# Walking a designed minibinder through successive mutations

The target is the dinitrogenase iron-molybdenum cofactor biosynthesis protein from Paenibacillaceae.

Target sequence: MEFQVAVASLDGVLINQHFGKNREFLIYRIQDNGEYELAERRELAAPCQSGQHHEDALVQAAKQLQDCSFVLVARIGPGAEKILAAHGIKAFEIYDRIDRAIDRLIQYLNGIKKKQESSTS

Starting binder sequence: NFSREEIARIFRRFVESDNFAELLREFIRIMDAFIEEEEEDEEELERRIERRIREFAEALAERYRPYLDPEAYRAFRRFIFYQLYNFFLN

Structure prediction before any mutation:
């Protein structure tokens, strides 16, 4: 199964940005064999305006990331996490190297898959 | 002038062979505790946060100064400062 993950990074090395204030995400494509590549550097449209509803800005951000199954960020508030979940996006809070974080995500997903297979068979 | 790509290349040289990410995480943990316990007004707190970030950026970057020419070193140090500044104060 192939999927995409959005990563909040200033430098392309570390996951070091907050979800709600970060305008640029690195989109990684993860293949069935666990290989992955940087597919896109995506800049989100005006996610926040002073004096406007912050929830609307978060919903717009979530919509612009809907092709991603996961978001890796250094910090995320419960409101933003809930909005992402409502759009089918699971957020993980992690401050680490992008490569280590993606490897851990893949291991996590493989672990869930093995547990589900054991439960059904 | 150093582009984002050039800074990322410098980071990659050092991050795999050192606890660079771990040092940043530990600093963030210490700063979170400091901010949670601080009772000063917001302007003074922000100045103290910025000072701590600057001091840490200088100390961390100094570990790599022998491996960088002076211009690359200053860019590296400035970037460490800026990403932490953005993390805590923006």
């Amino acid at each position: 199964m192939e999927f995409q993950v959005a990563v909040a990074s200033l430098d392309g090395v570390l996951i070091n940005q907050h979800f709600g204030k970060n305008r640029e995400f690195l989109i990684y494509r993860i293949q069935d064999n666990g290989e992955y590549e940087l597919a896109e550097r995506r800049e989100l449209a005006a996610p926040c305006q002073s004096g406007q509803h912050h929830e609307d800005a978060l919903v717009q951000a979530a919509k612009q990331l809907q092709d991603c199954s996961f978001v890796l960020v250094a910090r995320i508030g419960p409101g933003a996490e809930k909005i992402l979940a409502a759009h089918g996006i699971k957020a993980f809070e992690i401050y680490d190297r992008i490569d280590r974080a993606i490897d851990r995500l893949i291991q996590y997903l493989n672990g869930i898959k093995k547990k589900q297979e054991s439960s059904t068979s | 002038n150093f582009s984002r790509e050039e800074i990322a290349r410098i980071f990659r040289r050092f991050v795999e062979s050192d606890n660079f990410a771990e040092l940043l995480r530990e600093f963030i943990r210490i700063m979170d505790a400091f901010i949670e316990e601080e009772e000063e007004d917001e302007e003074e707190l922000e100045r103290r946060i910025e000072r701590r970030i600057r001091e840490f950026a200088e100390a961390l970057a100094e570990r790599y100064r022998p491996y960088l020419d002076p211009e690359a070193y200053r860019a590296f140090r400035r970037f460490i400062f800026y990403q932490l500044y953005n993390f805590f104060l923006n």

Nothing here was tested at the bench: the structures and the effects on binding are all a model's predictions.

1. The first variant carried two mutations, Glu22Leu and Phe87His. Together they were predicted to be strongly deleterious, so the starting design remained the best design so far. Glu22, on the binder's helix 2, had formed a salt bridge with target Arg100. Phe87, on helix 4, had rested against target His18, Ala74, Arg75 and Tyr95, while its backbone hydrogen-bonded to His18. The model found no reliable placement for the variant, so there were no new contacts to compare. Leucine cannot form a salt bridge and histidine is more polar than phenylalanine, so either change may have contributed.

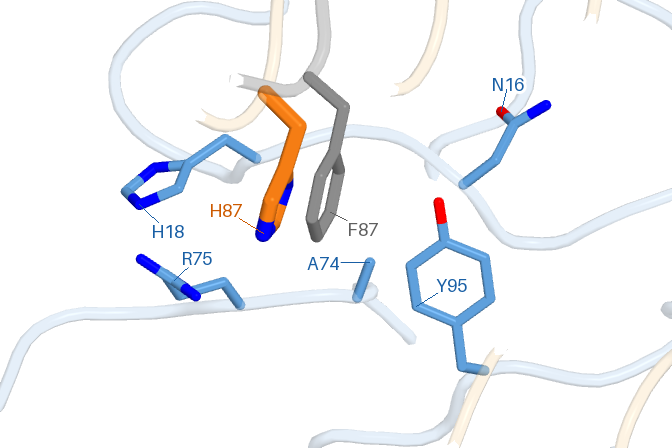
Close-up of Phe87His, with the old side chain in gray, the new one in orange and target residues Asn16, His18, Ala74, Arg75 and Tyr95 in blue. In every panel, a dashed line is a polar contact in that particular model; the discussion ignores those that don't recur across predictions.

2. The second variant had a single mutation, Phe87Tyr, on the starting design. It was predicted to be deleterious and was not carried forward. Tyr87 kept the backbone hydrogen bond to target His18 and still lay against His18, Ala74 and Arg75. It also gained a hydrogen bond to Arg75, but its packing against Tyr95 disappeared. A plausible reading is that the lost aromatic contact cost more than the new hydrogen bond returned.

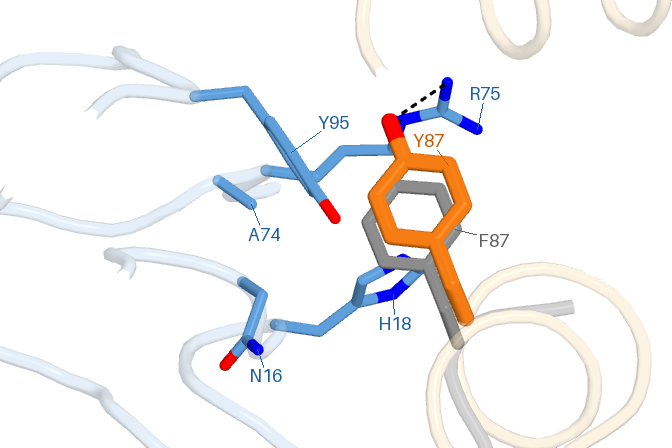
Close-up of Phe87Tyr with target residues Asn16, His18, Ala74, Arg75 and Tyr95.

3. Arg12Lys and Glu22Arg came next, as a pair. The combination was predicted to be deleterious, leaving the starting design in place. On helix 1, the Arg12 side chain had hydrogen-bonded to the backbone of target Gly12 and lain against Val13; Lys12 held neither contact. On helix 2, Glu22 had paired with target Arg100, and Arg22 made no lasting contact at all. Putting a positive charge where a negative one had faced Arg100 probably did not help, but the pair cannot show how much each mutation mattered.

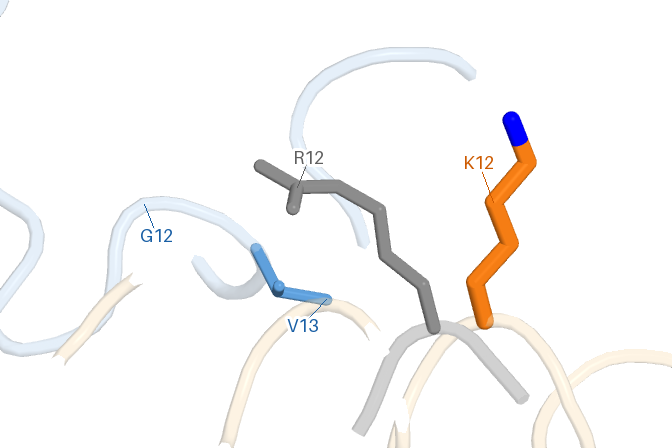
Close-up of Arg12Lys with target residues Gly12 and Val13.

4. This variant combined Arg4Trp, Glu22Gln and Asp32Gln. It was predicted to be strongly deleterious, and the starting design again stayed the best so far. Each of the three original residues had formed a salt bridge: Arg4 on helix 1 with target Glu24, and Glu22 and Asp32 on helix 2 with target Arg100 and Arg75. Arg4 also sat near Arg41, a like charge. No trustworthy arrangement emerged for the variant. All three replacements are uncharged, so the loss of several charge pairs at once is a reasonable suspect, though the blame cannot be divided.

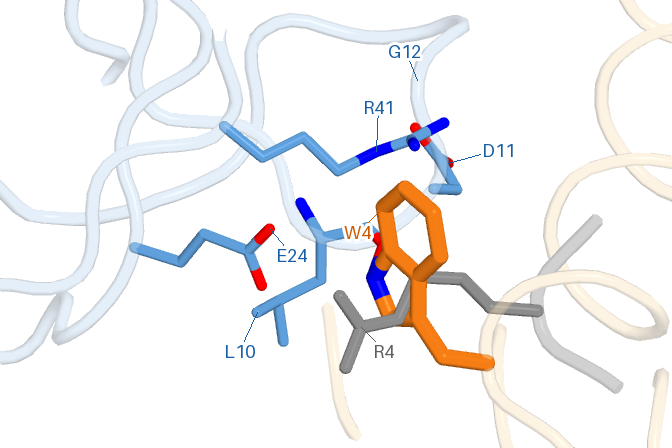
Close-up of Arg4Trp with target residues Leu10, Asp11, Gly12, Glu24 and Arg41.

5. Three mutations were made together here: Ala8Lys, Phe11Leu and Ile28Phe. The result was predicted to be strongly deleterious, and none of them was kept. On helix 1, Ala8 had made only slight contact with target Asp11 and Val13, whereas Phe11 had packed against Asp11, Val13 and Leu14. On helix 2, Ile28 had leaned on Tyr95. The model could not place this variant dependably, so the contacts do not explain the result. Leucine is smaller than phenylalanine and lacks its ring, which may have weakened the hold on the target's loop, but the other two mutations could equally be involved.

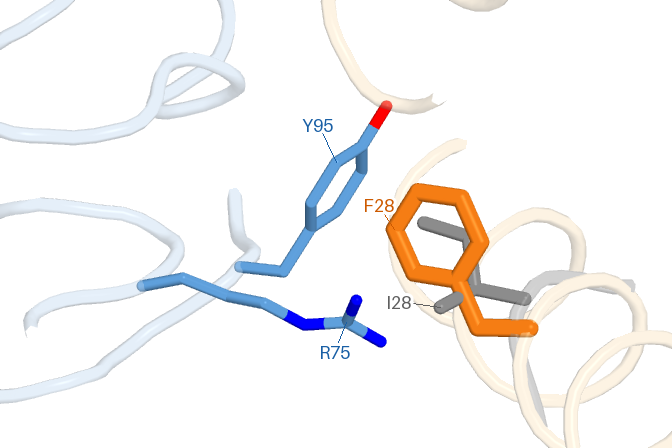
Close-up of Ile28Phe, laid onto the earlier design's pose, with target residues Arg75 and Tyr95.

6. The sixth variant paired Glu16Gln with Ala21Leu. It was predicted to be beneficial, and it became the best design so far. Glu16, on helix 1, had rested on target Arg97 but lay close to Asp99, a like charge; Gln16 removed that charge and kept only light contact with Arg97. On helix 2, Ala21 had grazed Leu14, Asp96 and Arg100, while Leu21 packed firmly against Tyr95 and Asp96. Elsewhere, binder Asp18 took over the salt bridge with Arg100 as Glu22 lost it, and Arg25 stopped packing against Tyr95. The larger hydrophobic side chain at position 21 probably helped, but the pair does not isolate it.

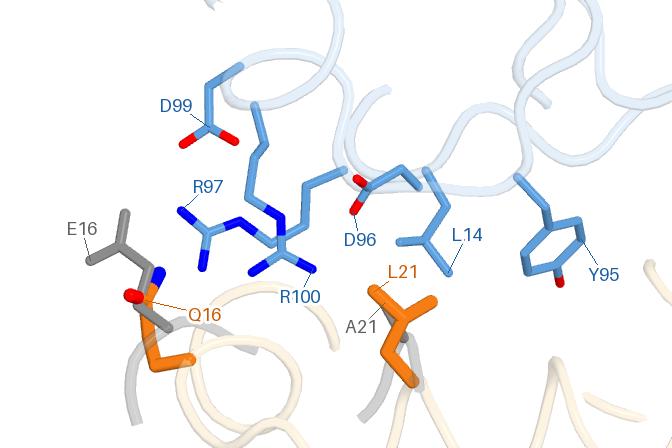
Close-up of Ala21Leu and Glu16Gln with target residues Leu14, Tyr95, Asp96, Arg97, Asp99 and Arg100.

7. Gln83Leu was then made alone on this new best design. It was predicted to be beneficial and was carried forward. Gln83, on helix 4, had lain against target Leu10 and Asn16 and hydrogen-bonded to Tyr95. Leu83 kept both packing contacts and gave up the hydrogen bond. The Phe87 backbone gained a hydrogen bond to Lys21, although Phe87 lost its contact with Ala74 and Leu24 its contact with Tyr95. Since this was the only mutation, the gain belongs to it; a nonpolar side chain beside Leu10 is the likely reason.

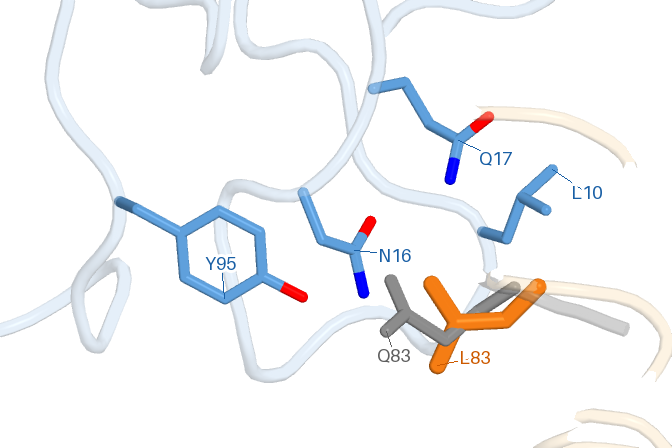
Close-up of Gln83Leu with target residues Leu10, Asn16, Gln17 and Tyr95.

8. Phe11Asn and Phe88His formed the next variant. It was predicted to be strongly deleterious, so the design with Leu83 stood. Phe11 still packed against target Asp11, Val13 and Leu14, while Phe88, on helix 4, made only glancing contact with Lys21 and Arg75. No believable pose was obtained for the variant. Asparagine is small and polar, a poor substitute for a ring set against Val13 and Leu14, so its share may have been the larger one, but that remains an inference.

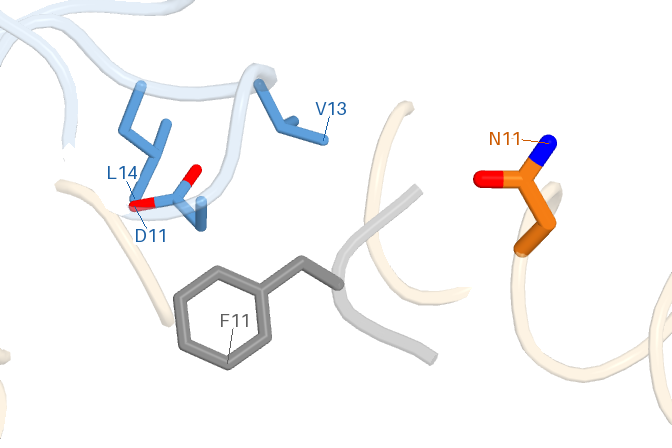
Close-up of Phe11Asn, laid onto the earlier design's pose, with target residues Asp11, Val13 and Leu14.

9. The next variant joined Phe11Leu to Leu21Pro. It was predicted to be strongly deleterious, and the best design so far did not change. Phe11 had its usual contacts with target Asp11, Val13 and Leu14, and Leu21 packed against Leu14, Tyr95 and Asp96. Once more the model offered no dependable placement. Proline is rigid and often disrupts helices, so it may have disturbed helix 2, but Phe11Leu was present too and the two effects cannot be told apart.

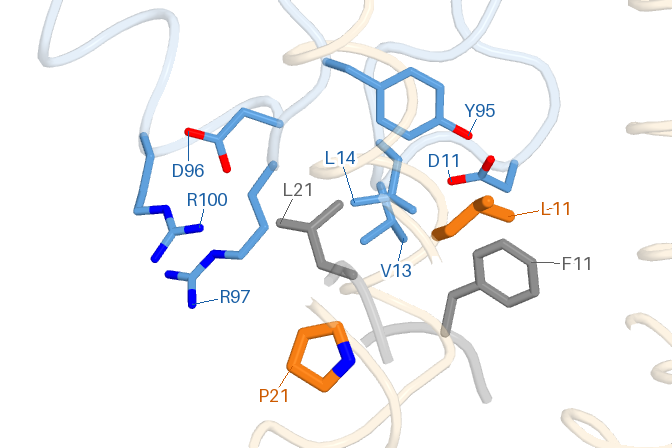
Close-up of Leu21Pro and Phe11Leu, laid onto the earlier design's pose, with target residues Asp11, Val13, Leu14, Tyr95, Asp96, Arg97 and Arg100.

10. Here Arg12Ala was combined with Arg25Gln. The pair was predicted to be strongly deleterious and was dropped. Arg12 had packed against target Val13, which Ala12 only brushed. The Arg25 side chain, on helix 2, had hydrogen-bonded to the backbone of Tyr95 and formed a salt bridge with Asp96, with the like charge of Arg100 nearby. Gln25 kept the hydrogen bond but not the salt bridge. On helix 4, Asn86 lost its hydrogen bond to Gln17, and the Phe87 backbone lost its bond to Lys21. The shorter Ala12 may have loosened the fit, but these contacts do not say which mutation was responsible.

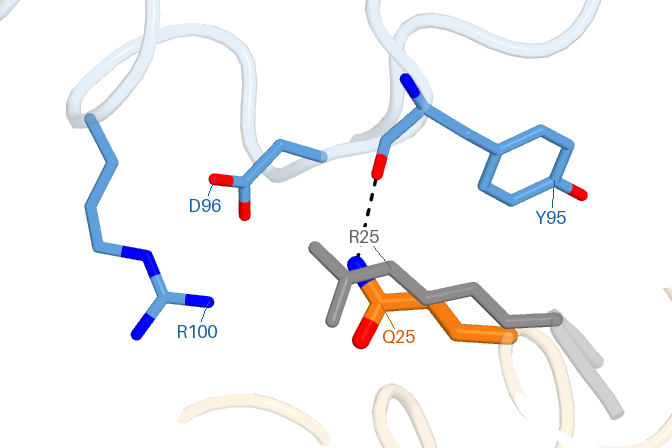
Close-up of Arg25Gln with target residues Tyr95, Asp96 and Arg100.

11. Asn86His was tried by itself. It was predicted to be deleterious, and Asn86 was retained. Asn86, on helix 4, had hydrogen-bonded to target Gln17 and packed against Leu10. His86 preserved the hydrogen bond but lost the contact with Leu10. The bulkier ring perhaps fitted less well there, so keeping the polar contact alone was not enough.

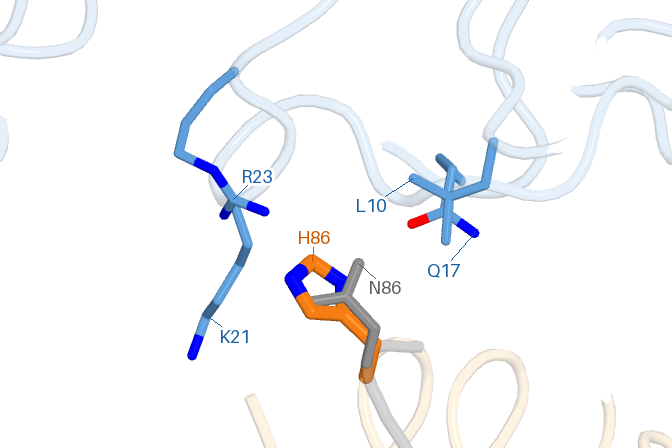
Close-up of Asn86His with target residues Leu10, Gln17, Lys21 and Arg23.

12. This variant brought together Leu21Arg, Asn86Gln and Asn90Asp. It was predicted to be strongly deleterious, leaving the best design so far as it was. Leu21 had packed against target Leu14, Tyr95 and Asp96; Asn86 had contacted Leu10 and Gln17; and Asn90, in the loop after helix 4, had lightly touched Lys21. The variant could not be placed with any assurance. Arginine replaced a hydrophobic side chain with a charged one, which may have hurt, but three simultaneous changes leave the cause open.

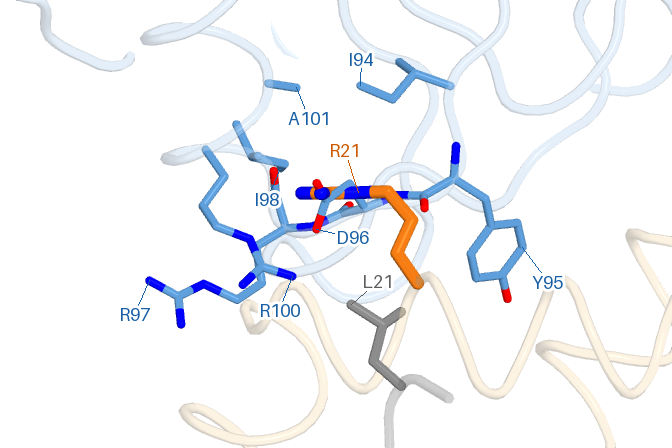
Close-up of Leu21Arg, laid onto the earlier design's pose, with target residues Ile94, Tyr95, Asp96, Arg97, Ile98, Arg100 and Ala101.

13. Phe87Tyr was made again, now on the design carrying Gln16, Leu21 and Leu83. This time it was predicted to be neutral, and Phe87 was kept. Phe87 had packed against target Gln17 and Arg75, with its backbone hydrogen-bonded to Lys21. Tyr87 kept the backbone bond and the Arg75 contact, gained a hydrogen bond to Arg75 and lost the packing on Gln17. Unlike in the starting design, Phe87 had no contact with Tyr95 to lose, which may be why the exchange came out even.

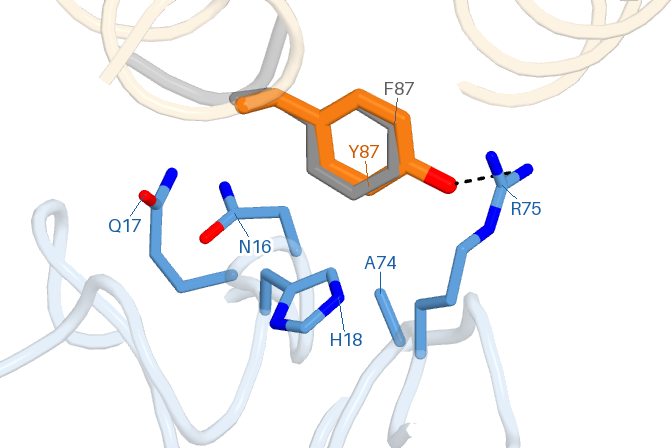
Close-up of Phe87Tyr with target residues Asn16, Gln17, His18, Ala74 and Arg75.

14. Glu6Leu, Arg25Gln and Ile28Val were introduced together. The trio was predicted to be beneficial, and it became the best design so far. Position 6, on helix 1, made no lasting contact before or after. Gln25 kept its side-chain hydrogen bond to the backbone of target Tyr95 and now packed against Tyr95 as well, while the salt bridge with Asp96 and the like charge near Arg100 both went. Val28 still rested on Tyr95. Elsewhere, Arg4 packed against Arg41, Ile7 against Asp11 and Leu24 against Tyr95. Fuller contact around Tyr95 may explain the gain, though no single mutation can claim it.

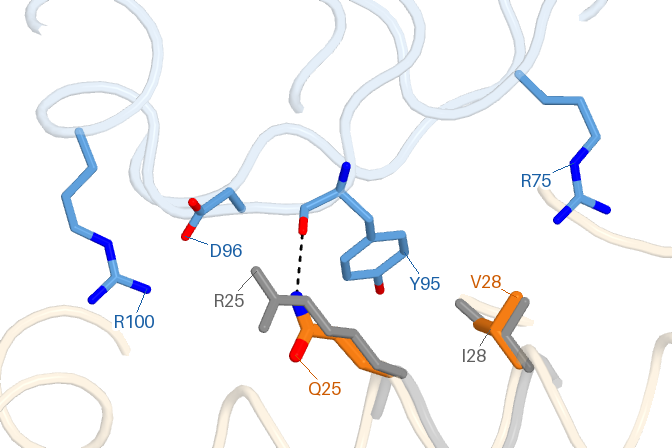
Close-up of Arg25Gln and Ile28Val with target residues Arg75, Tyr95, Asp96 and Arg100.

15. On that design, Leu23Glu, Arg48Glu and Phe87Tyr were combined. The variant was predicted to be neutral and did not replace its parent. Positions 23 and 48, on helices 2 and 3, made no lasting contact with the target in either form. Tyr87 kept its packing on target Gln17 and Arg75 and its backbone hydrogen bond to Lys21, but lost Ala74. The backbones of Leu83 and Phe88 gained hydrogen bonds to Gln17 and Lys21, while that of Asn90 lost one to Lys21. These small exchanges seem to have balanced out.

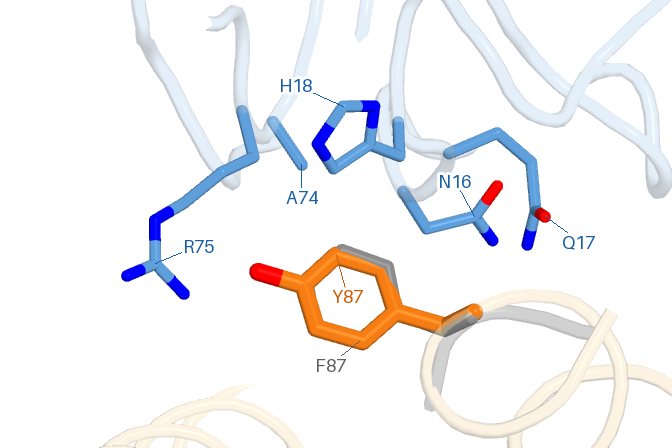
Close-up of Phe87Tyr with target residues Asn16, Gln17, His18, Ala74 and Arg75, in the variant that also carried Leu23Glu and Arg48Glu.

16. Glu36Asp and Phe87Tyr made up the next variant. It too was predicted to be neutral, and the parent was kept. Position 36, on helix 2, made no lasting contact with either residue, and both are negatively charged. Tyr87 exchanged packing on target Ala74 for packing on His18, keeping Gln17, Arg75 and the backbone bond to Lys21. The backbone hydrogen bonds of Leu83, Phe88 and Asn90 shifted just as in the previous variant, again with no clear net effect.

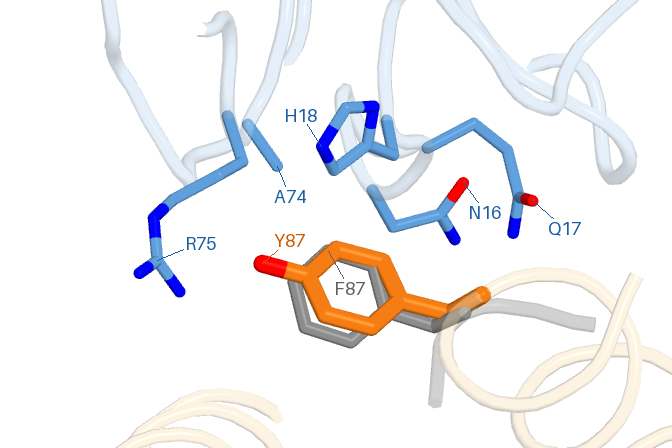
Close-up of Phe87Tyr with target residues Asn16, Gln17, His18, Ala74 and Arg75, in the variant that also carried Glu36Asp.

The overall best was therefore the fourteenth variant, which was predicted to be strongly beneficial relative to the start. It differs by six mutations: Glu6Leu, Glu16Gln, Ala21Leu, Arg25Gln, Ile28Val and Gln83Leu.

Final binder sequence: NFSRELIARIFRRFVQSDNFLELLQEFVRIMDAFIEEEEEDEEELERRIERRIREFAEALAERYRPYLDPEAYRAFRRFIFYLLYNFFLN

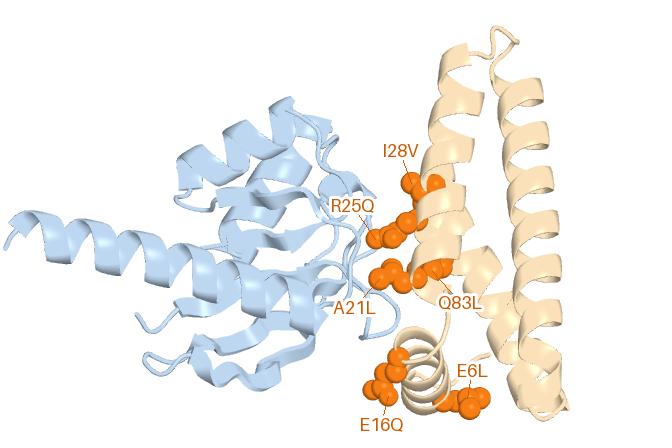
The whole final complex, with the target in pale blue, the binder in pale orange and the side chains that differ from the start shown as orange spheres.

What does this target want from a binder? The predictions favor hydrophobic side chains against its loops. Phe11 covers target Asp11, Val13 and Leu14, and every variant that replaced it fared badly, though always alongside another mutation. Leu83 beside Leu10 is the best-supported choice, because it was tested alone. Around Tyr95, the predictions favor Leu21, Leu24 and Val28, with Gln25 adding a hydrogen bond to the Tyr95 backbone. Proline and arginine at position 21 appeared only in strongly deleterious combinations.

Position 87 wants an aromatic residue. Phenylalanine is the safer choice; tyrosine was deleterious in the starting design but neutral later, and histidine appeared only in a failed pair. Asn86 is best left alone, since histidine there was deleterious by itself.

Charge needs matching to its surroundings. Arg4 facing Glu24 and Asp32 facing Arg75 are worth keeping, although they were only ever changed together. Arg12 is also best kept, as both variants that altered it lost ground, each with a second mutation present. Salt bridges are not sacred, however: the final design does without those once made by Glu22 and Arg25. What the predictions advise against is polar or charged replacements where the binder meets Val13, Leu14 and Tyr95, and several interface changes at once, which hide the cause of a failure.